Side chains at a nanobody interface with a DUF1232 protein

The target is a DUF1232 domain-containing protein from Mesonia.

Target sequence: MNFLEKLKHITEDFVKEKSQQVKSTDLDTTVQEADVIEEKISSSSVLDKYVEIVKVMISMLRDYKNGFYKKVPWFTIGAVVFSLLYILNPLDIVPDFIPVLGYIDDVTVLGFALKFIETDIHNYLDWKLDGE

Starting nanobody, numbered sequentially along the chain: DVQLVESGGGLVQAGGSLRLSCAASGFTLSDYLMYWGRQAPGKGREWVSGIFPSRGNTAYASSVKGRFTISRDNAKNTLYLQMNNLKPEDTALYYCARVDIERLVSDSDDSEHWGQGTQVTVSS

The two are predicted to dock like this:
């Protein structure tokens, strides 16, 4: 398995594992820190292209937390919460083990999280816009 | 056009040091995952060290950790590999590579670009 295949597999496993470990208090923290997360993304030359999709992710978390939108698996909520908190402070959530890399960055984590939740984000947008 | 040009290789005795450079053009180096790889004669390519986009966190293969240091100078758009305490088994063609994470996530064939490499030969 070459380096890129290892990076993909390790990141996929990392995101999946951490998404499943997300707790409701992590959801609360993410919604509470939403403005800080958006500012950090907007001010980053690498992350600023994700600003609009991150706003959708935060909107979905708010609608989920408030009970307005519950038709989404907890895994998806977990992936959104984990990826956004990882942007805020990746050193606080560093995995115990990454055998080749030692670290996985926030751009890579966000990219794979978005891949996993693509269908659910589209379903949320359809629901949100139909309510207009 | 994307170009990566490695330099700084050469012949060095065991225990010595070399600093490799990878001059990048056509893109902003800090926007991409950058890494050094090497290929010894008759062997497959081995990943050596990487530096992640934005924050610049680094990672190392176990065989070089503590001896090699990856760095970048964003003002010069140049990637470096400082190699200390060189061993004969470090003899290889060293190359730098750029990885586009978005293309990697989408399983695109064009997620990687490589330089031509610079030869490092470590004699005992």
């Amino acid at each position: 398995m070459n380096f890129l295949e290892k990076l993909k597999h390790i990141t996929e496993d990392f995101v999946k594992e951490k998404s499943q470990q997300v707790k409701s208090t992590d959801l609360d923290t993410t919604v509470q820190e939403a403005d800080v997360i958006e500012e950090k993304i907007s001010s980053s030359s690498v992350l600023d292209k994700y600003v609009e999709i991150v706003k959708v992710m935060i909107s979905m978390l708010r609608d989920y937390k408030n009970g307005f939108y519950k038709k989404v698996p907890w895994f998806t909520i977990g992936a959104v919460v984990f990826s956004l908190l990882y942007i805020l402070n990746p050193l606080d959530i560093v995995p115990d083990f990454i055998p080749v890399l030692g670290y996985i960055d926030d751009v890579t984590v966000l990219g794979f999280a978005l891949k996993f939740i693509e269908t659910d984000i589209h379903n949320y947008l359809d629901w949100k816009l139909d309510g207009e | 056009d994307v170009q990566l040009v490695e330099s700084g290789g050469g012949l060095v005795q065991a225990g010595g040091s070399l600093r490799l450079s990878c001059a990048a053009s056509g893109f902003t180096l800090s926007d991409y995952l950058m890494y050094w790889g090497r290929q010894a004669p008759g062997k497959g390519r081995e990943w050596v060290s990487g530096i992640f986009p934005s924050r610049g966190n680094t990672a190392y293969a176990s065989s070089v950790k503590g001896r090699f240091t990856i760095s970048r100078d964003n003002a010069k758009n140049t990637l470096y590999l400082q190699m200390n305490n060189l061993k004969p088994e470090d003899t290889a063609l060293y190359y730098c590579a750029r990885v586009d994470i978005e293309r990697l996530v989408s399983d695109s064939d064009d997620s990687e670009h490589w330089g031509q490499g610079t030869q490092v030969t470590v004699s005992s």

All structures and binding effects described here are computed predictions, not measurements.

What happens when the binder takes Leu33→Val in CDR1 and Ala59→Trp in CDR2? The pair is predicted to destabilize the complex severely. Leu33 originally rests against target Phe3, and Ala59 against target Leu101, but the variant cannot be placed reliably. Shrinking one hydrophobic side chain or crowding in another could be responsible. The starting design remains the running best.

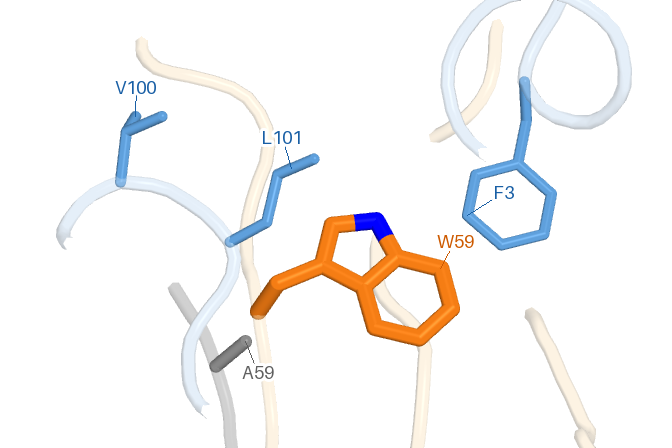
Ala59→Trp near target Phe3, Val100 and Leu101, with the old side chain gray, the new one orange and target residues blue. Each close-up shows one of several predicted models, with close polar atoms joined by dashes; the discussion ignores those that don't recur across predictions.

What about adding a carbon at two sites, with Ser54→Thr in CDR2 and Val105→Ile in CDR3? The modelled interface improves, and both swaps carry forward. Serine only grazes target Val46, whereas threonine meets target Asp106. Isoleucine keeps valine's contacts with target Gly111, Phe112 and Lys115 and adds Thr108 on the same helix. Fuller packing may outweigh the salt bridge lost between binder Asp107 and target Lys115.

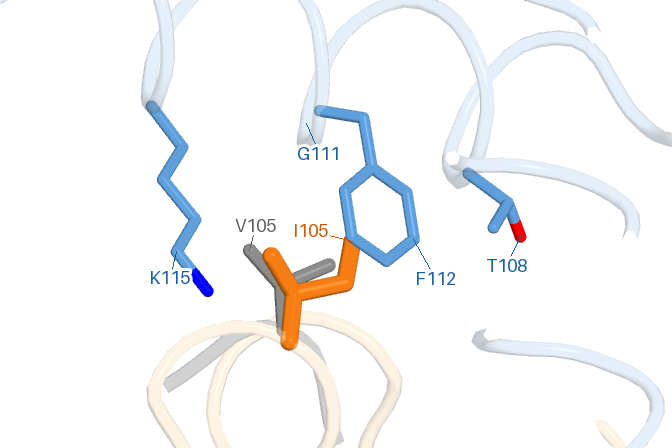
Val105→Ile beside target Thr108, Gly111, Phe112 and Lys115.

How does Glu112→Tyr in CDR3 fare? It is predicted to diminish binding sharply. The glutamate lies against target Leu4, and with tyrosine no dependable arrangement emerges. A ring might seem a natural partner for leucine, but perhaps it lacks room here.

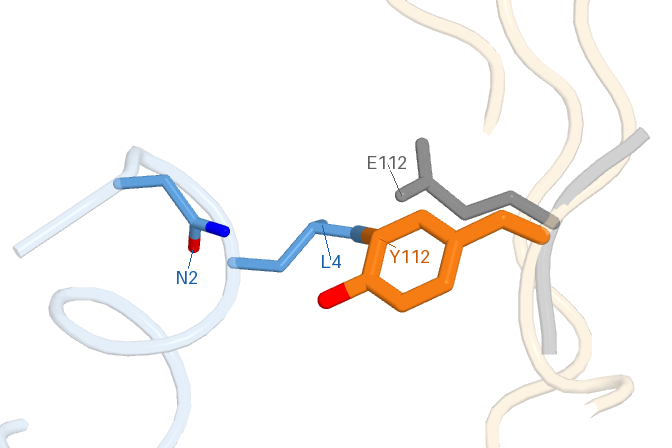
Glu112→Tyr near target Asn2 and Leu4.

What do Pro53→Arg and Thr54→Tyr do in CDR2? This variant is predicted to bind more weakly. Arginine trades proline's contact with target Val46 for one with Val107 and a salt bridge to Asp105, while tyrosine leaves target Asp106 and finds no lasting partner. CDR3 also loses packing against target Tyr50, Val107 and Thr108, which may outweigh the gains.

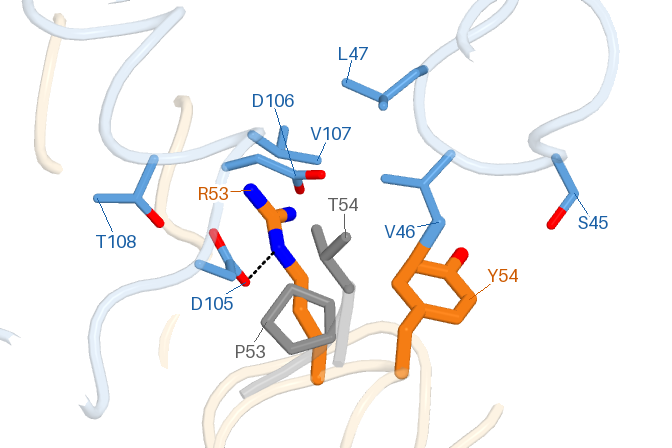
Pro53→Arg and Thr54→Tyr among target Val46, Asp105, Asp106 and Val107.

Suppose CDR3 receives rings, through Ile101→Tyr and Ile105→His? The modelled interface deteriorates greatly. The isoleucines together cover target Val107, Thr108, Gly111, Phe112 and Lys115, and their replacements yield no trustworthy pose. This helix face may suit branched aliphatic side chains better than flat, more polar rings.

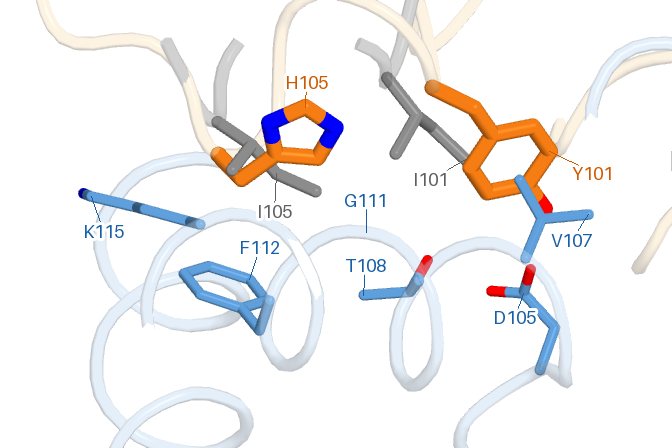
Ile101→Tyr and Ile105→His near target Val107, Thr108, Gly111 and Phe112.

Where does Thr54→Tyr lead when paired with Glu102→Pro in CDR3? The combination is predicted to destabilize the complex. Tyrosine keeps the contact with target Asp106 and adds Ser44, Val46 and Leu47, although binder Pro53 loses target Val46. Proline at 102 gives up glutamate's salt bridge to target Lys49 and hydrogen bond to Tyr50, a plausible source of the cost.

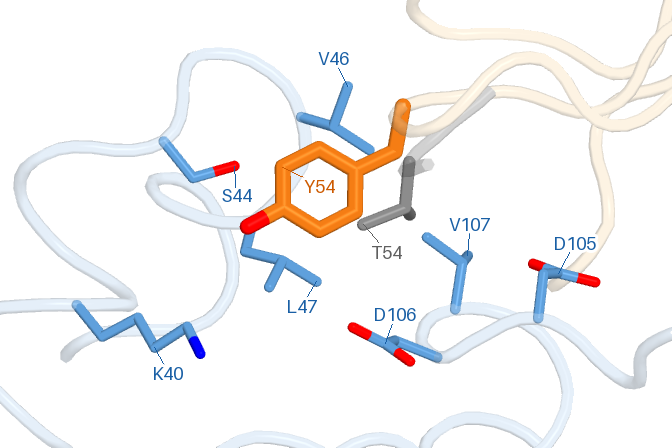
Thr54→Tyr beside target Ser44, Val46, Leu47 and Asp106.

What if the binder becomes more positive, with Asp31→Asn in CDR1 and Thr54→Lys? Predicted binding is much weaker. Lysine adds a salt bridge to target Asp106, which threonine only lies against, but position 31 loses its hydrogen bond to target Ser45. Binder Ile101 and Ile105 both part from target Thr108, and the former from Val107 too, suggesting that a new charge pair cannot replace this packing.

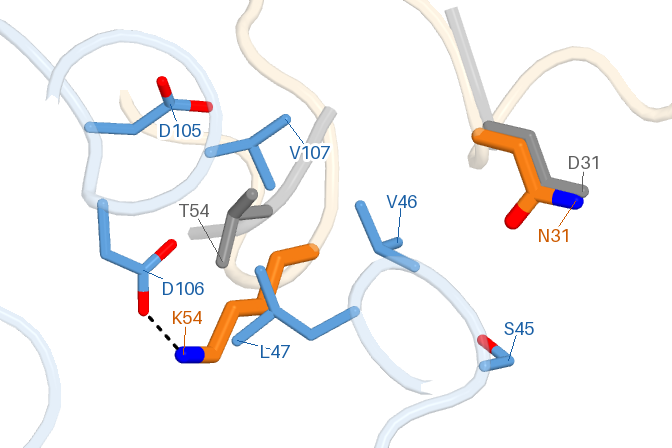
Asp31→Asn and Thr54→Lys with target Ser45, Val46 and Asp106.

How does the complex respond to Phe52→Asn in CDR2 and Leu104→Glu in CDR3? These swaps are predicted to diminish binding drastically. Phenylalanine spans target Leu7, Gly102, Tyr103 and Asp105, and leucine touches target Leu4 and Lys8. The variant has no reliable placement, possibly because polar side chains replace so much hydrophobic surface.

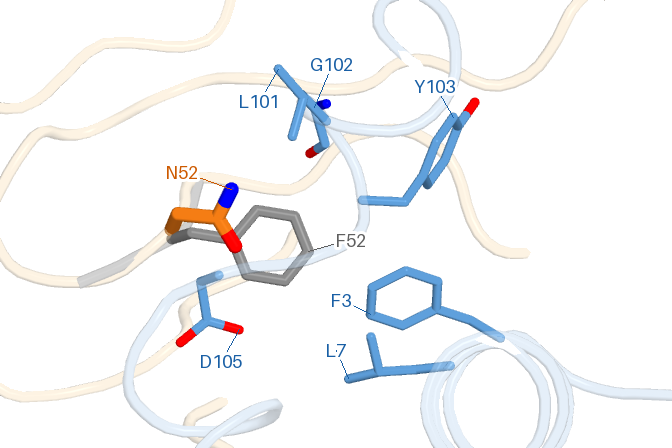
Phe52→Asn, overlaid on the earlier design's pose, near target Leu7, Gly102, Tyr103 and Asp105.

What comes of Ser111→Pro in CDR3? The modelled interface deteriorates badly. Serine has no persistent target contact, and proline merely brushes target Leu4. Yet binder Pro53, Thr54 and Ile101 lose their respective contacts with target Val46, Asp106 and Val107. Proline's constrained backbone may reshape the loop and shift how the binder sits.

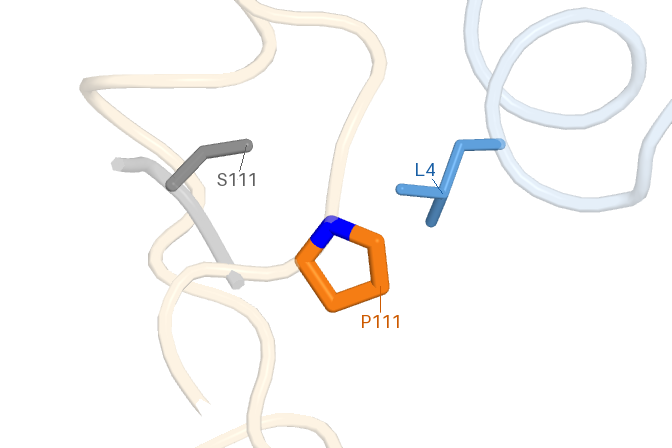
Ser111→Pro near target Leu4, with the old binder overlaid on the new pose.

And trimming side chains, with Pro53→Ala and Ile105→Val? The variant is predicted to bind more weakly. Alanine still touches target Val46 and adds a backbone hydrogen bond to Asp105. Valine falls short of target Thr108, though binder Asp107 regains its salt bridge to target Lys115. Lost reach or a more flexible CDR2 could explain the result.

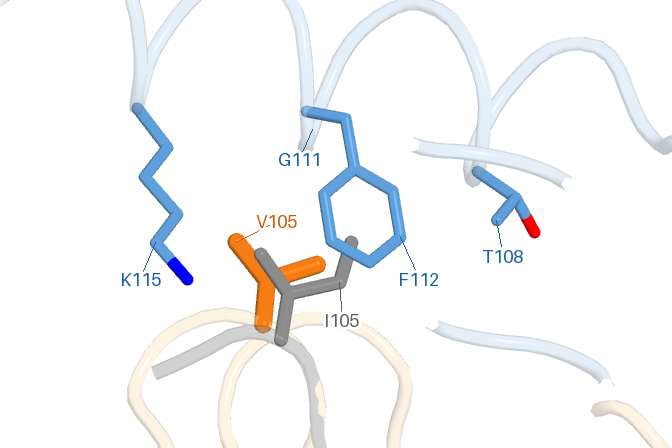
Ile105→Val beside target Thr108, Gly111, Phe112 and Lys115.

What does removing a hydroxyl do, as in Tyr35→Phe in CDR1? It is predicted to destabilize the complex. The ring exchanges target Phe3 for Met1, which binder Trp114 now also touches. The hydroxyl may therefore help set how the target's N-terminus lies against the binder.

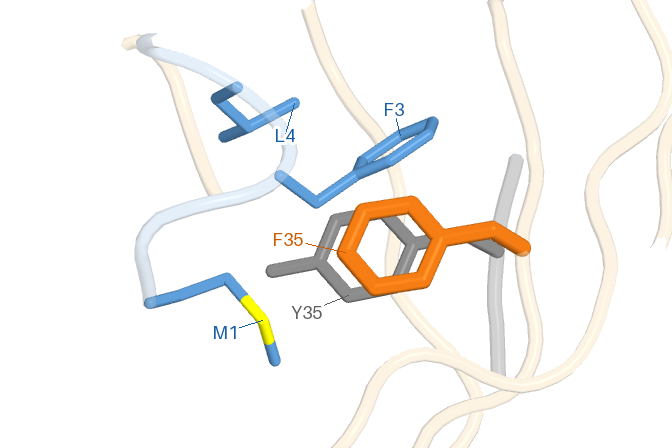
Tyr35→Phe with target Met1, Phe3 and Leu4.

How about Ile105→Tyr alone? Predicted binding falls steeply. Tyrosine retains target Phe112 and the backbone hydrogen bond to Lys115, and reaches Lys8, but it no longer nestles against Thr108, Gly111 or Lys115. The ring probably fits this helix face less closely than isoleucine does.

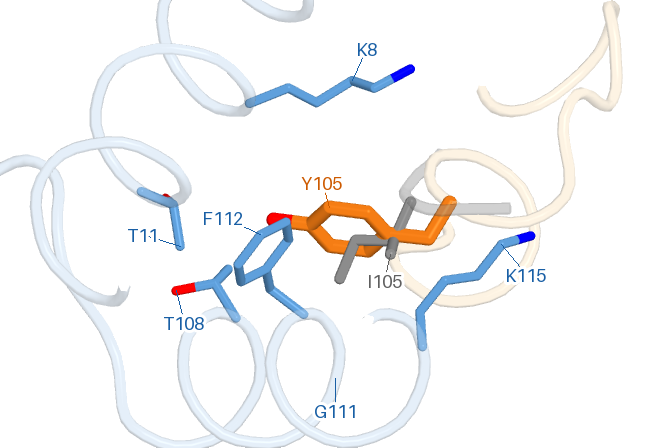
Ile105→Tyr among target Lys8, Thr108, Gly111, Phe112 and Lys115.

What follows from Asp31→Asn together with Ser106→Asp in CDR3? The pair is predicted to boost binding, and this variant becomes the running best. Position 31 keeps its hydrogen bond to target Ser45, and binder position 106 has no lasting target contact before or after. Binder Asn57 gains a hydrogen bond to the backbone of target Ile104, so the benefit may be indirect. Neither swap can be credited alone.

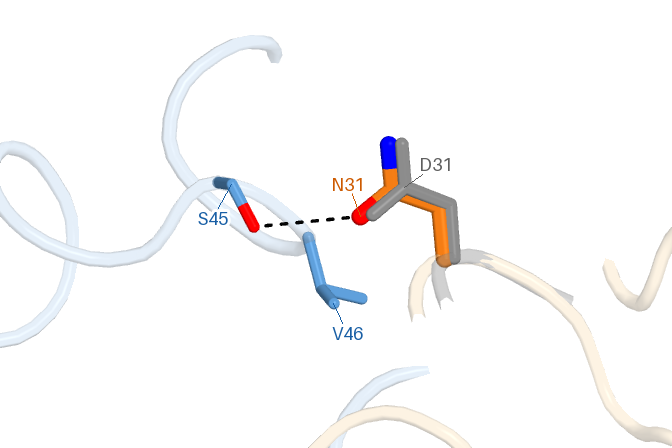
Asp31→Asn beside target Ser45 and Val46.

What if Asn31→Asp now accompanies Pro53→Ala? The variant is predicted to bind far more weakly. The hydrogen bond to target Ser45 survives, and alanine keeps target Val46 while trading packing against Asp105 for a backbone hydrogen bond. Binder Asn57 loses its bond to target Ile104, but these modest changes do not readily explain so large a drop.

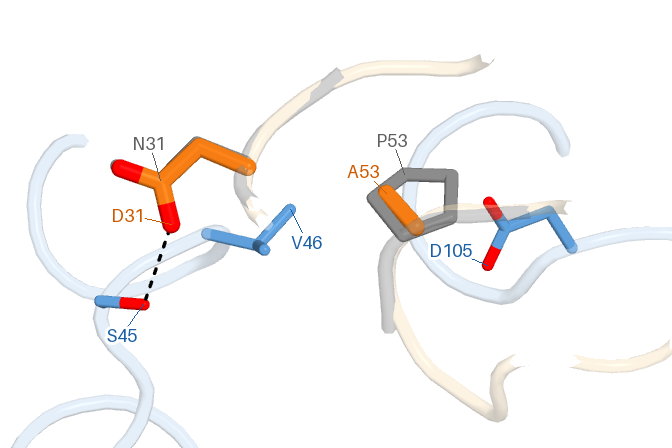
Asn31→Asp and Pro53→Ala near target Ser45, Val46 and Asp105.

How do Pro53→Ala and Thr54→Tyr behave together? The modelled interface deteriorates markedly. In the running best, proline lies against target Val46 and Asp105, and threonine hydrogen bonds to that aspartate through both backbone and side chain. Alanine scarcely reaches it, and tyrosine keeps only the contact with target Asp106. This turn seems to suit a rigid residue followed by a compact polar one.

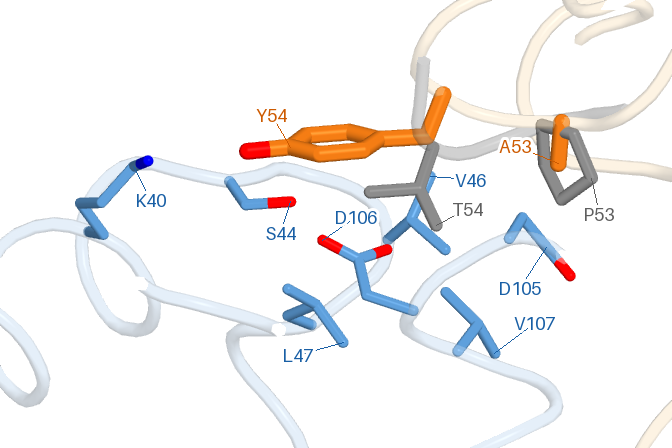
Pro53→Ala and Thr54→Tyr with target Val46, Asp105 and Asp106.

What happens with Thr54→Ser and Ile105→Val, both starting residues? They are predicted to destabilize the complex greatly. Serine touches target Val46 but gives up threonine's bonds to Asp105 and contact with Asp106. Valine gains packing against target Lys115 but again misses Thr108. The larger pair apparently fits better, though the individual contributions remain unresolved.

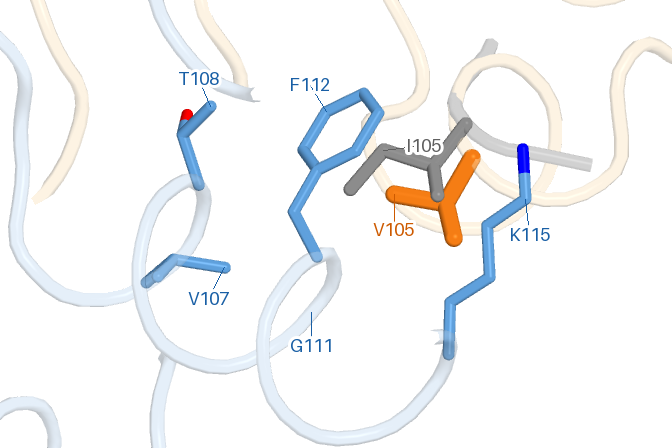
Ile105→Val near target Thr108, Gly111, Phe112 and Lys115.

What does Arg103→Lys, which preserves the charge in CDR3, bring? This variant is predicted to bind more tightly and becomes the running best. Neither side chain holds a steady contact with the target, but binder Ile101 now also touches target Asp105. A subtle loop adjustment is possible, although the contacts leave the cause uncertain.

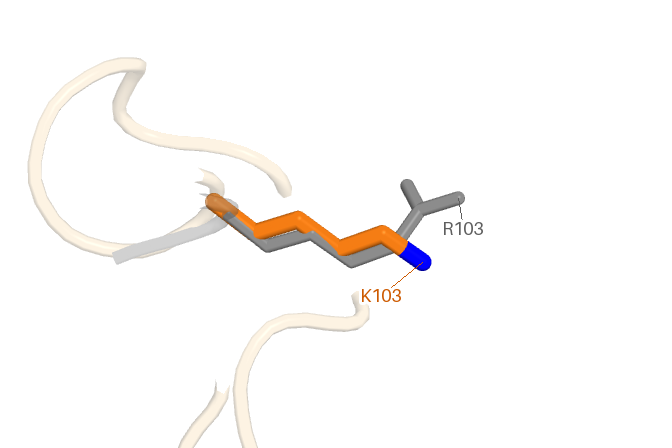
Arg103→Lys, with no target residue close enough to be drawn.

That variant is the best overall. It carries Asp31→Asn, Ser54→Thr, Arg103→Lys, Val105→Ile and Ser106→Asp, and is predicted to bind far more tightly than the starting design.

Final sequence: DVQLVESGGGLVQAGGSLRLSCAASGFTLSNYLMYWGRQAPGKGREWVSGIFPTRGNTAYASSVKGRFTISRDNAKNTLYLQMNNLKPEDTALYYCARVDIEKLIDDSDDSEHWGQGTQVTVSS

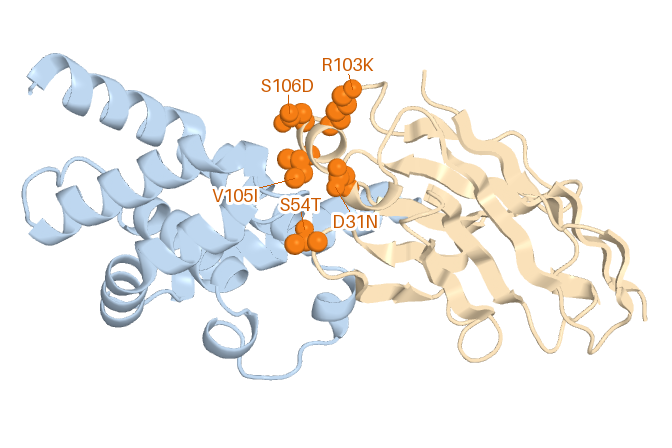
The final complex, with the target pale blue, the binder pale orange and side chains that differ from the start as orange spheres.

So what does this target want? In CDR3, the predictions favor branched aliphatic side chains: binder Ile101 and Ile105 along the target helix from Val107 to Phe112, and binder Val99 and Leu104 against target Leu4. Acidic residues flank them, with binder Glu102 engaging target Lys49 and Tyr50, binder Asp107 pairing with target Lys8, and binder Glu112 resting on target Leu4.

Elsewhere, they favor aromatic binder Trp47 and Phe52 over target Phe3, Leu7 and Tyr103, and a compact Pro53 and Thr54 against target Asp105 and Asp106. Binder Arg55 supplies a salt bridge to the latter, while binder Asn57 and Asn31 hydrogen bond to the target's backbone and Ser45, respectively.

The predictions disfavor tyrosine at binder positions 105 and 112, proline at 111 and removal of the Tyr35 hydroxyl. Variants that replace Pro53 or put a large residue at 54 also fare worse, though these swaps are always tested in pairs. Overall, modest changes that preserve packing along the target helix are favored over new contacts made at its expense.